Reading a Minibinder's Interface with a Bulb-Type Lectin Domain

The target is a bulb-type lectin domain-containing protein from Percomorphaceae: MSKSFISTNQELRRGDSLVSNNGDCKAVFQDDGNFVLYMLIPVSKWIPVWASNTVGPNPYRLILQADTNLVIYDKTYNPVWASGNYDPKGGHQRMRLTLTDDAKLQVEDDAKPIWCNGCRL

The starting design is an 85-residue minibinder: NKYKLDGDDLMKEVLKKIKENLTLLKNMDASSKEKKRLVREQIRAVKKVYRVFKRLFEYGKISEKQFKSFENKYYIYLKQLKKLQ

Here is the predicted structure of the unmutated complex.
């Protein structure tokens, strides 16, 4: 799959990935449960530059929720990691989790960035 | 943790390759069209390496000392490459 984003209520499961439009970045929900952002360095290596740090048997799905939260759940829907954004008003239906060409993972609400993986908004 | 990055090992590997490529380019005939093309390609590659190290620093995977050490060598090598254009 060569998508650079997922939309509201879509999910990534183990083995799924996002790839930036320029092909130089990928974000992989790995079989070990970690969600890892890699950048391609010109010696043909993928370098991990960021991770959720969720290695383990429990992490199962990553969901972009309509309350603006990005959450990794186990199989019984216990949260194991979250971006922490939460809009108590709810109802956000036009959101994306986007992997940019410059190695940012961003949650966008109606195209406006509201969270980044440790990068500045 | 098997997902930990060894920033010093990566830096050593990448800088060694950049230095090797620079040596090869310096030894090519200065008037060669092939040399000029390869120099431009190497400049682009070196700039991509810089972006990776900048993100590693920004995301806390390497220290400021490690990033500054890389950055100093980056500017030295980039200057040498630009002289070959």
């Amino acid at each position: 799959m060569s998508k650079s984003f997922i939309s509201t209520n879509q999910e990534l499961r183990r083995g799924d990935s996002l790839v930036s439009n320029n092909g130089d970045c990928k974000a992989v929900f790995q079989d070990d449960g970690n969600f890892v952002l890699y950048m391609l360095i010109p010696v043909s290596k993928w370098i991990p530059v960021w991770a959720s740090n969720t290695v383990g048997p429990n992490p199962y799905r990553l969901i972009l929720q309509a309350d603006t939260n990005l959450v990794i759940y186990d199989k019984t829907y216990n949260p194991v990691w979250a971006s922490g954004n939460y809009d108590p008003k709810g109802g956000h239906q036009r959101m994306r989790l986007t992997l940019t060409d410059d190695a940012k993972l961003q949650v966008e609400d109606d195209a406006k960035p509201i969270w980044c993986n440790g990068c500045r908004l | 943790n098997k997902y930990k990055l060894d920033g010093d090992d990566l830096m050593k590997e990448v800088l060694k390759k950049i230095k090797e490529n620079l040596t090869l380019l310096k030894n090519m005939d200065a008037s060669s069209k092939e040399k000029k093309r390869l120099v431009r390609e190497q400049i682009r590659a070196v700039k991509k390496v810089y972006r990776v190290f900048k993100r590693l620093f920004e995301y806390g995977k390497i220290s400021e000392k490690q990033f500054k050490s890389f950055e100093n060598k980056y500017y030295i090598y980039l200057k040498q490459l630009k002289k070959l254009q």

The site centres on target strands bearing the nonpolar Met39, Ile41, Ile47 and Val49, bordered by the charged Asp24, Lys45, Asp102 and Lys104. The binder meets it mainly with its second helix. Every structure here, and every gain, loss or lack of change, is computed rather than measured.

Swaps are always in the binder, and target residues are marked as such. Each variant is compared with the parent sequence, the best design up to that point.

What does Y3L/A45I/L56Y do? Tyr3 hydrogen-bonds to target Asp32, Ala45 rests on target Pro42, and Leu56 lies against target Ile47 and Val49.

Prediction: The variant is expected to be a much weaker binder, and no reliable complex emerges. Larger side chains at 45 and 56 may crowd the interface, while leucine cannot make Tyr3's side-chain hydrogen bond.

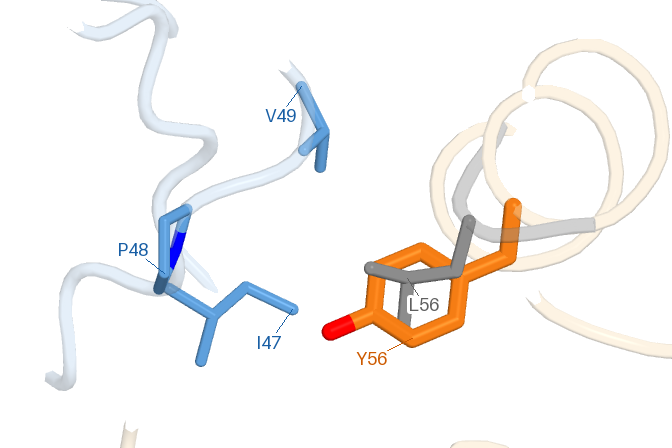
L56Y beside target Ile47, Pro48 and Val49, with the old side chain gray, the new one orange and target residues blue. The close-ups each come from a single predicted structure, whose polar contacts are dashed; the text goes by what most predictions agree on, which may be fewer bonds.

How does R55M/Y59H fare? Arg55 forms a salt bridge with target Asp102 but sits near the like charge of target Lys104. Tyr59 contacts target Val49, Trp50 and residues 117 to 119, and hydrogen-bonds to target Asn117 and the Ala103 backbone.

Prediction: Computed binding goes down sharply, leaving the placement uncertain. Methionine has no charge and histidine lacks tyrosine's reach, so both sets of polar contacts may suffer.

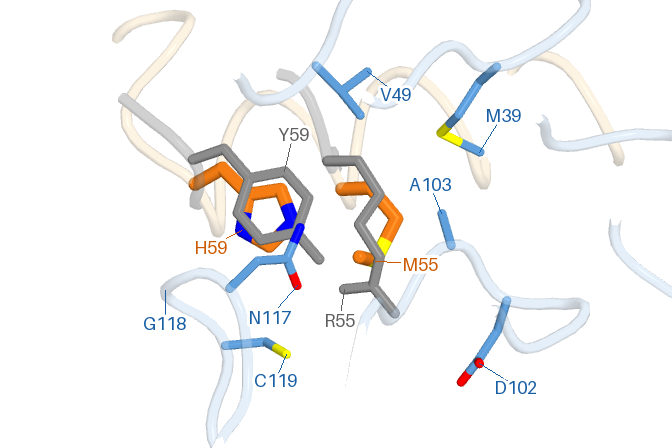
R55M and Y59H near target Met39, Val49, Asp102, Ala103 and Asn117.

What about K2N/Y3I/R51M/Y59T? Lys2 grazes target Asp32 and Arg51 grazes target Met39, while both tyrosines make the contacts just described.

Prediction: This variant is predicted to bind more weakly. Ile3 settles on target Val36 and Pro48, and Met51 on target Asp102. Thr59 hydrogen-bonds to the target's Val49 backbone but falls short of residues 117 to 119. Arg55 takes over bonds to target Ala103 and Asn117, giving up its salt bridge, which may only partly cover for the missing tyrosine.

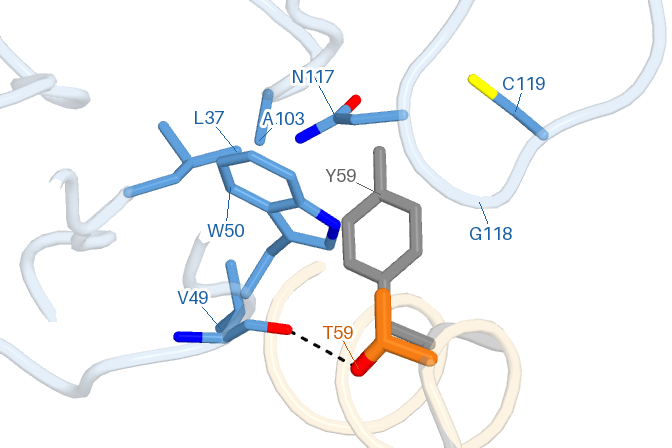
Y59T among target Val49, Trp50, Ala103 and Asn117.

What follows from L56W/Y59D, which replaces the leucine on target Ile47 and the tyrosine beside target Trp50?

Prediction: The pair is predicted to impair binding severely, with no dependable pose. Tryptophan may be too bulky, and aspartate puts a short, charged group where a ring lay against nonpolar surface.

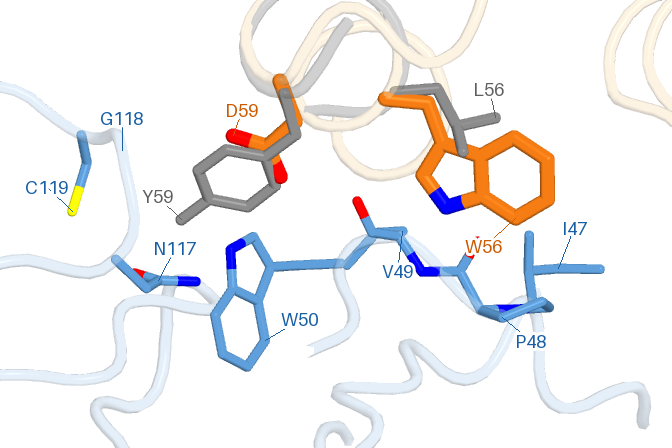
L56W and Y59D near target Ile47, Val49, Trp50 and Asn117.

What is the effect of K48M/E58R/K61Q? Lys48 pairs with target Asp24 and leans on target Pro42, Glu58 has no steady partner, and Lys61 touches target Val49.

Prediction: Computed binding goes down. The binder sits differently, with Met48 on target Met39 and Asp102, and Gln61 on target Gly118. The lost salt bridge may have helped to fix the original orientation.

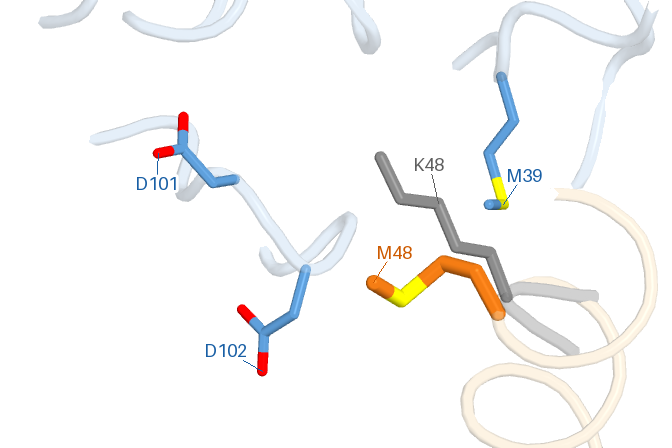
K48M with target Met39, Asp101 and Asp102.

How does the interface respond to E13Q/V14L/K48Y/V52F? Glu13 and Lys48 form salt bridges with target Lys45 and Asp24, respectively. Val14 brushes target Ile41, and Val52 nestles among target Met39, Ile41 and Ile47.

Prediction: The combination is predicted to be very harmful, and no convincing arrangement is found. Removing the charge pairs and forcing a ring into valine's space are both plausible causes.

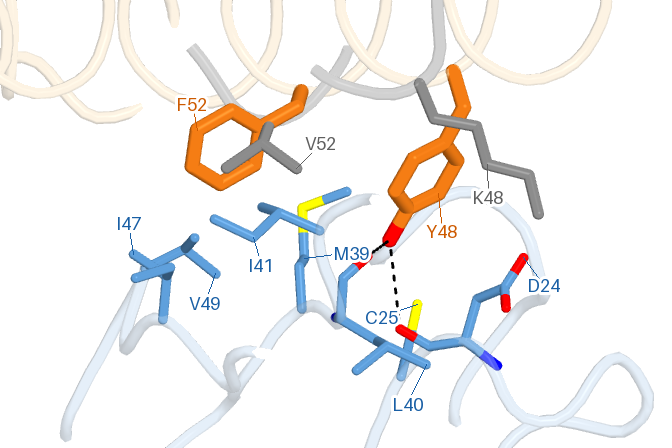
V52F and K48Y near target Asp24, Met39, Ile41 and Ile47.

Does E34K/V49T matter? Glu34 has no lasting target contact, and the binder's Val49 lies on target Ile41 and Pro42.

Prediction: The swaps are predicted to be harmless but bring no gain, so the parent sequence stays. Lys34 also finds no partner. Thr49 loses target Pro42 but keeps Ile41, probably because threonine is shaped much like valine.

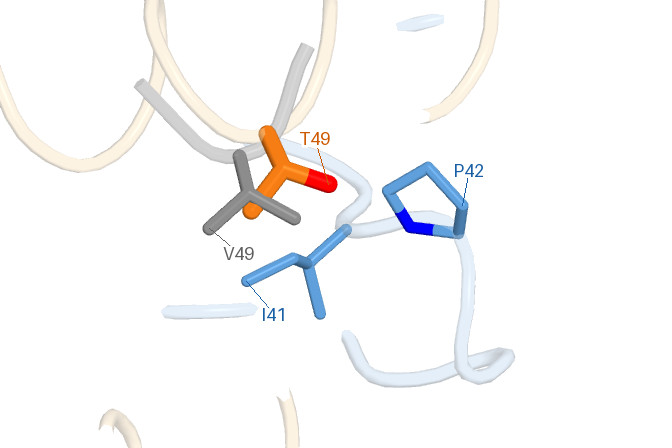
V49T beside target Ile41 and Pro42.

What should we expect from N1Q/E13N? Asn1 makes no steady contact, and Glu13 pairs with target Lys45.

Prediction: The variant is predicted to bind far more weakly, without a trustworthy pose. Short, neutral asparagine cannot keep the salt bridge, the likelier explanation, though the swap at position 1 cannot be cleared.

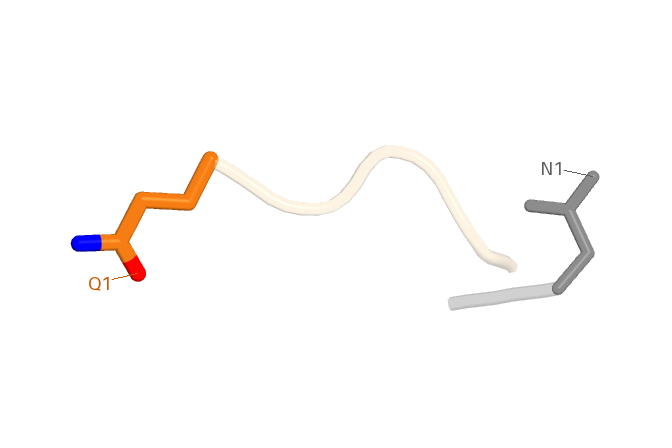
N1Q, with no target residue near enough to draw.

What happens with V49T/R55K/K61Q? The binder's Val49 touches target Ile41 and Pro42, Arg55 sits by target Asp102 and Lys104, and Lys61 rests on target Val49.

Prediction: These swaps are predicted to improve binding, and the variant becomes the parent sequence. Thr49 keeps target Ile41, and Gln61 keeps target Val49. Lys55 retains target Met39, Ala103 and the hydrogen bond to the Asp102 backbone, but loses both the salt bridge and the close approach to Lys104. Less repulsion may help, although no variant tests R55K alone.

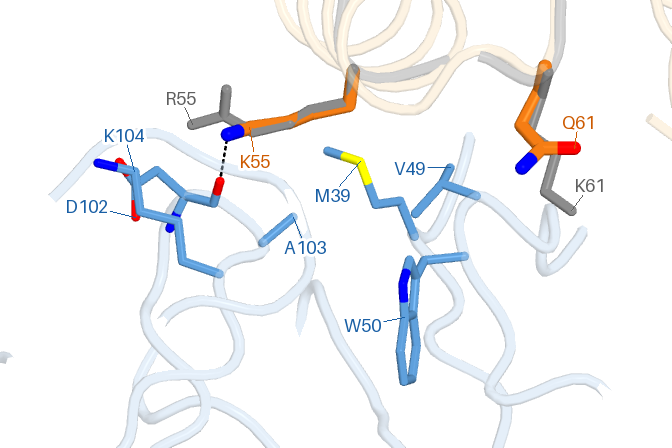
R55K and K61Q near target Met39, Val49, Asp102 and Lys104.

Where does N1Q/E41K/Y59L lead? Neither Asn1 nor Glu41 holds the target, while Tyr59 spans from target Val49 to Asn117.

Prediction: Computed binding falls steeply. Gln1 and Lys41 gain no contacts, and Leu59 keeps only target Val49 and Gly118. A nonpolar side chain apparently cannot stand in for the ring and its hydrogen bonds.

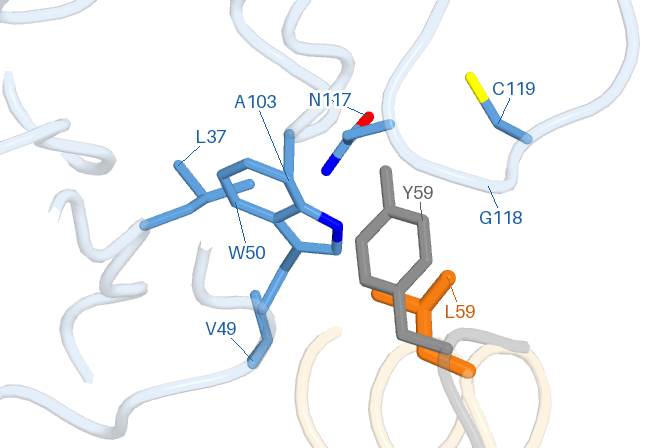
Y59L among target Val49, Trp50, Ala103 and Asn117.

What does L5Y/G7Y change? Leu5, in the opening loop, and Gly7, in the first helix, have no steady contact with the target.

Prediction: This variant is expected to be a stronger binder, and both tyrosines are carried forward. Both lie against target Ile47, Tyr5 also covers target Pro48, and Tyr7 hydrogen-bonds to that proline's backbone. Gln61 adds a hydrogen bond to the target's Val49 backbone. The rings probably extend the interface from positions that were idle.

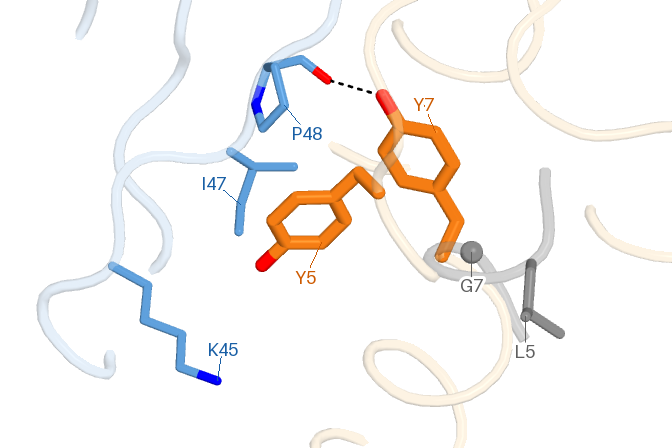
L5Y and G7Y near target Lys45, Ile47 and Pro48.

What of L56F/Y59L? Leu56 now rests on target Val49, and Tyr59 keeps its bonds to target Ala103 and Asn117.

Prediction: The pair is predicted to impair binding greatly, and the complex is poorly defined. Leu59 has already accompanied a large loss, so how much the phenylalanine contributes is unclear.

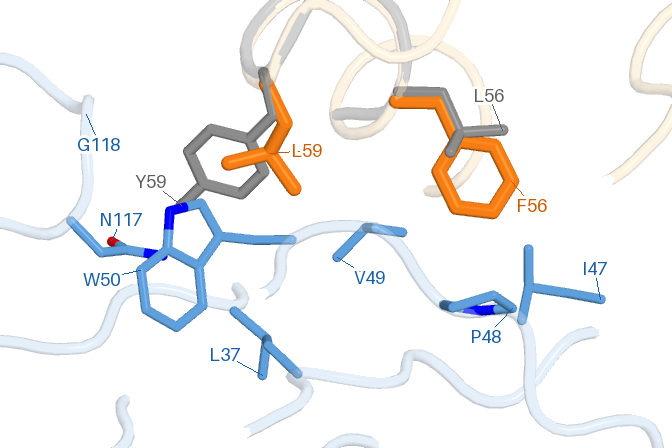
L56F and Y59L near target Ile47, Val49, Trp50 and Asn117.

How does K2P/Y3N/Q42K/S69A compare? Lys2 skims target Asn53. Tyr3 now lies on target Pro48, Trp50 and Ala51, hydrogen-bonding to the Trp50 backbone. Gln42 and Ser69 have no steady partners.

Prediction: The variant is predicted to bind more tightly and takes over as the parent sequence. Pro2 occupies the patch Tyr3 held, while Asn3, Lys42 and Ala69 make no lasting contact. The unchanged Asn1 now hydrogen-bonds to target Gln30, Asp32 and Asn34. Proline's rigid ring may position the chain end for those bonds, though the swaps are not tested separately.

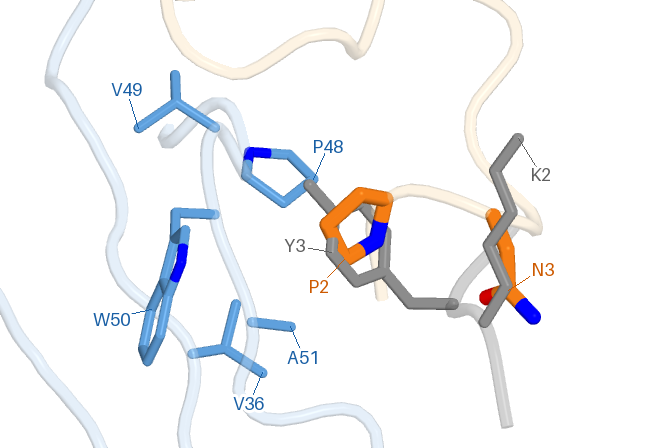
K2P and Y3N near target Pro48, Trp50 and Ala51.

What comes of K55T/Y59V? Lys55 reaches target Met39, Ala103 and the Asp102 backbone, and Tyr59 reaches target Ala103 and Asn117.

Prediction: Computed binding goes down heavily. Thr55 touches target Met39 and Val49 but loses the hydrogen bond, and Val59 only grazes the tyrosine's former site. Both seem too short to reach the target's loops properly.

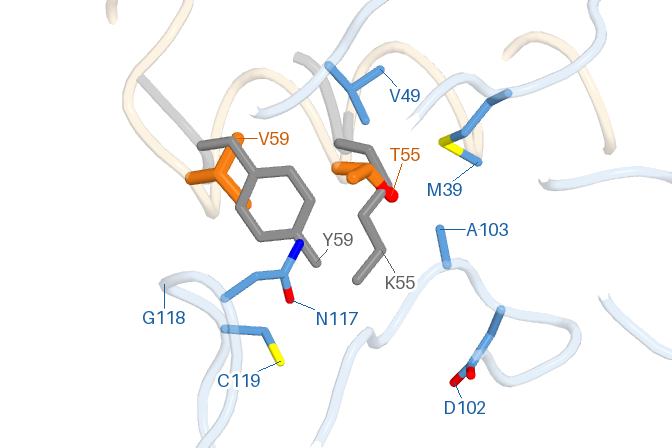
K55T and Y59V near target Met39, Val49, Asp102 and Asn117.

What results from A45I/V52E? Ala45 sits on target Pro42, and Val52 on target Met39 and Ile47.

Prediction: The variant is expected to be a far weaker binder, with no credible docking. Burying glutamate's charge against nonpolar residues is probably costly, and isoleucine may crowd the proline.

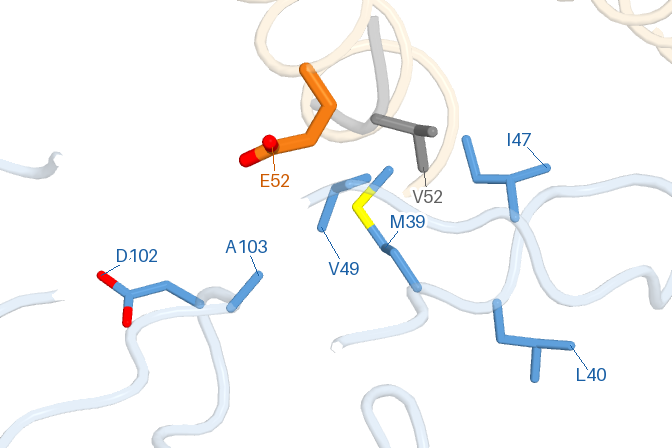
V52E among target Met39, Ile47, Val49 and Asp102.

How about N1R/T49I/F53I? Asn1 hydrogen-bonds to target Gln30, Asp32 and Asn34, Thr49 lies on target Ile41, and Phe53 just brushes it.

Prediction: These swaps are predicted to be harmful. Ile49 regains target Pro42, but Ile53 makes no steady contact and Arg1 merely skims target Asn53. Leu10 and Leu56 also lose some packing. The missing Asn1 hydrogen bonds are a likely contributor.

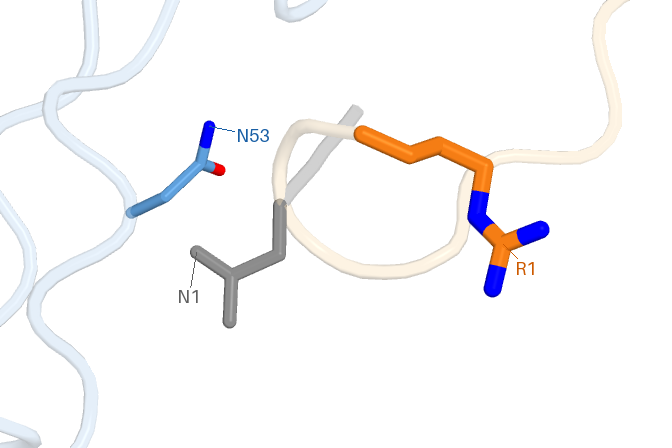
N1R beside target Asn53.

What does Y5K/L10Q/L56A do? Tyr5 covers target Pro48, Leu10 lies on target Ile41 and Ile47, and Leu56 on target Ile47 and Val49.

Prediction: The variant is predicted to bind more weakly. Lys5 leaves the surface, Gln10 only brushes target Lys45 and Ile47, and Ala56 keeps just target Val49. The Glu13 salt bridge also disappears. Reduced nonpolar cover for the target's strands probably accounts for much of the loss.

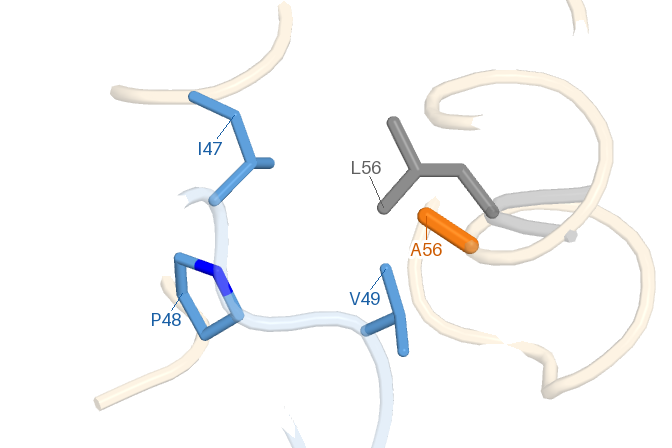
L56A beside target Ile47, Pro48 and Val49.

The best design overall combines V49T/R55K/K61Q, L5Y/G7Y and K2P/Y3N/Q42K/S69A. Its modelled interface is well defined, and it is predicted to bind much more tightly than the starting design: NPNKYDYDDLMKEVLKKIKENLTLLKNMDASSKEKKRLVREKIRAVKKTYRVFKKLFEYGQISEKQFKAFENKYYIYLKQLKKLQ

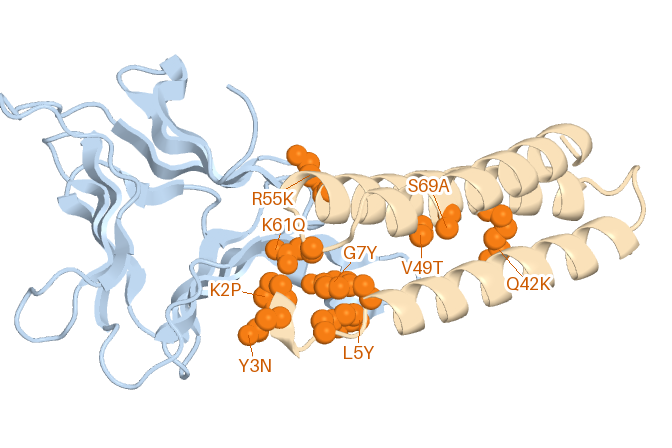
The whole final complex, with the target pale blue, the binder pale orange and side chains that differ from the start as orange spheres.

What, then, does this target want? The predictions favor tyrosine at binder position 59, with its ring by target Val49 and Trp50 and hydrogen bonds to target Ala103 and Asn117. Every variant replacing it has lower computed binding, though each carries other swaps too. Over target Met39, Ile41, Ile47 and Val49, they favor modest aliphatic side chains: Leu10, Val52 and Leu56. Small Ala45 suits target Pro42, and position 49 accepts valine or threonine.

Around that core, the predictions favor Glu13 opposite target Lys45, Lys48 opposite target Asp24, and Lys55 and Gln61 bonding to the target's backbone. Pro2, Tyr5 and Tyr7 extend the interface around target Pro48, while the small amide of Asn1 meets target Gln30, Asp32 and Asn34. They argue against rings at 52 or 56, extra bulk at 45, charge at 52, shortening 55 or 59, and neutralizing 13 or 48.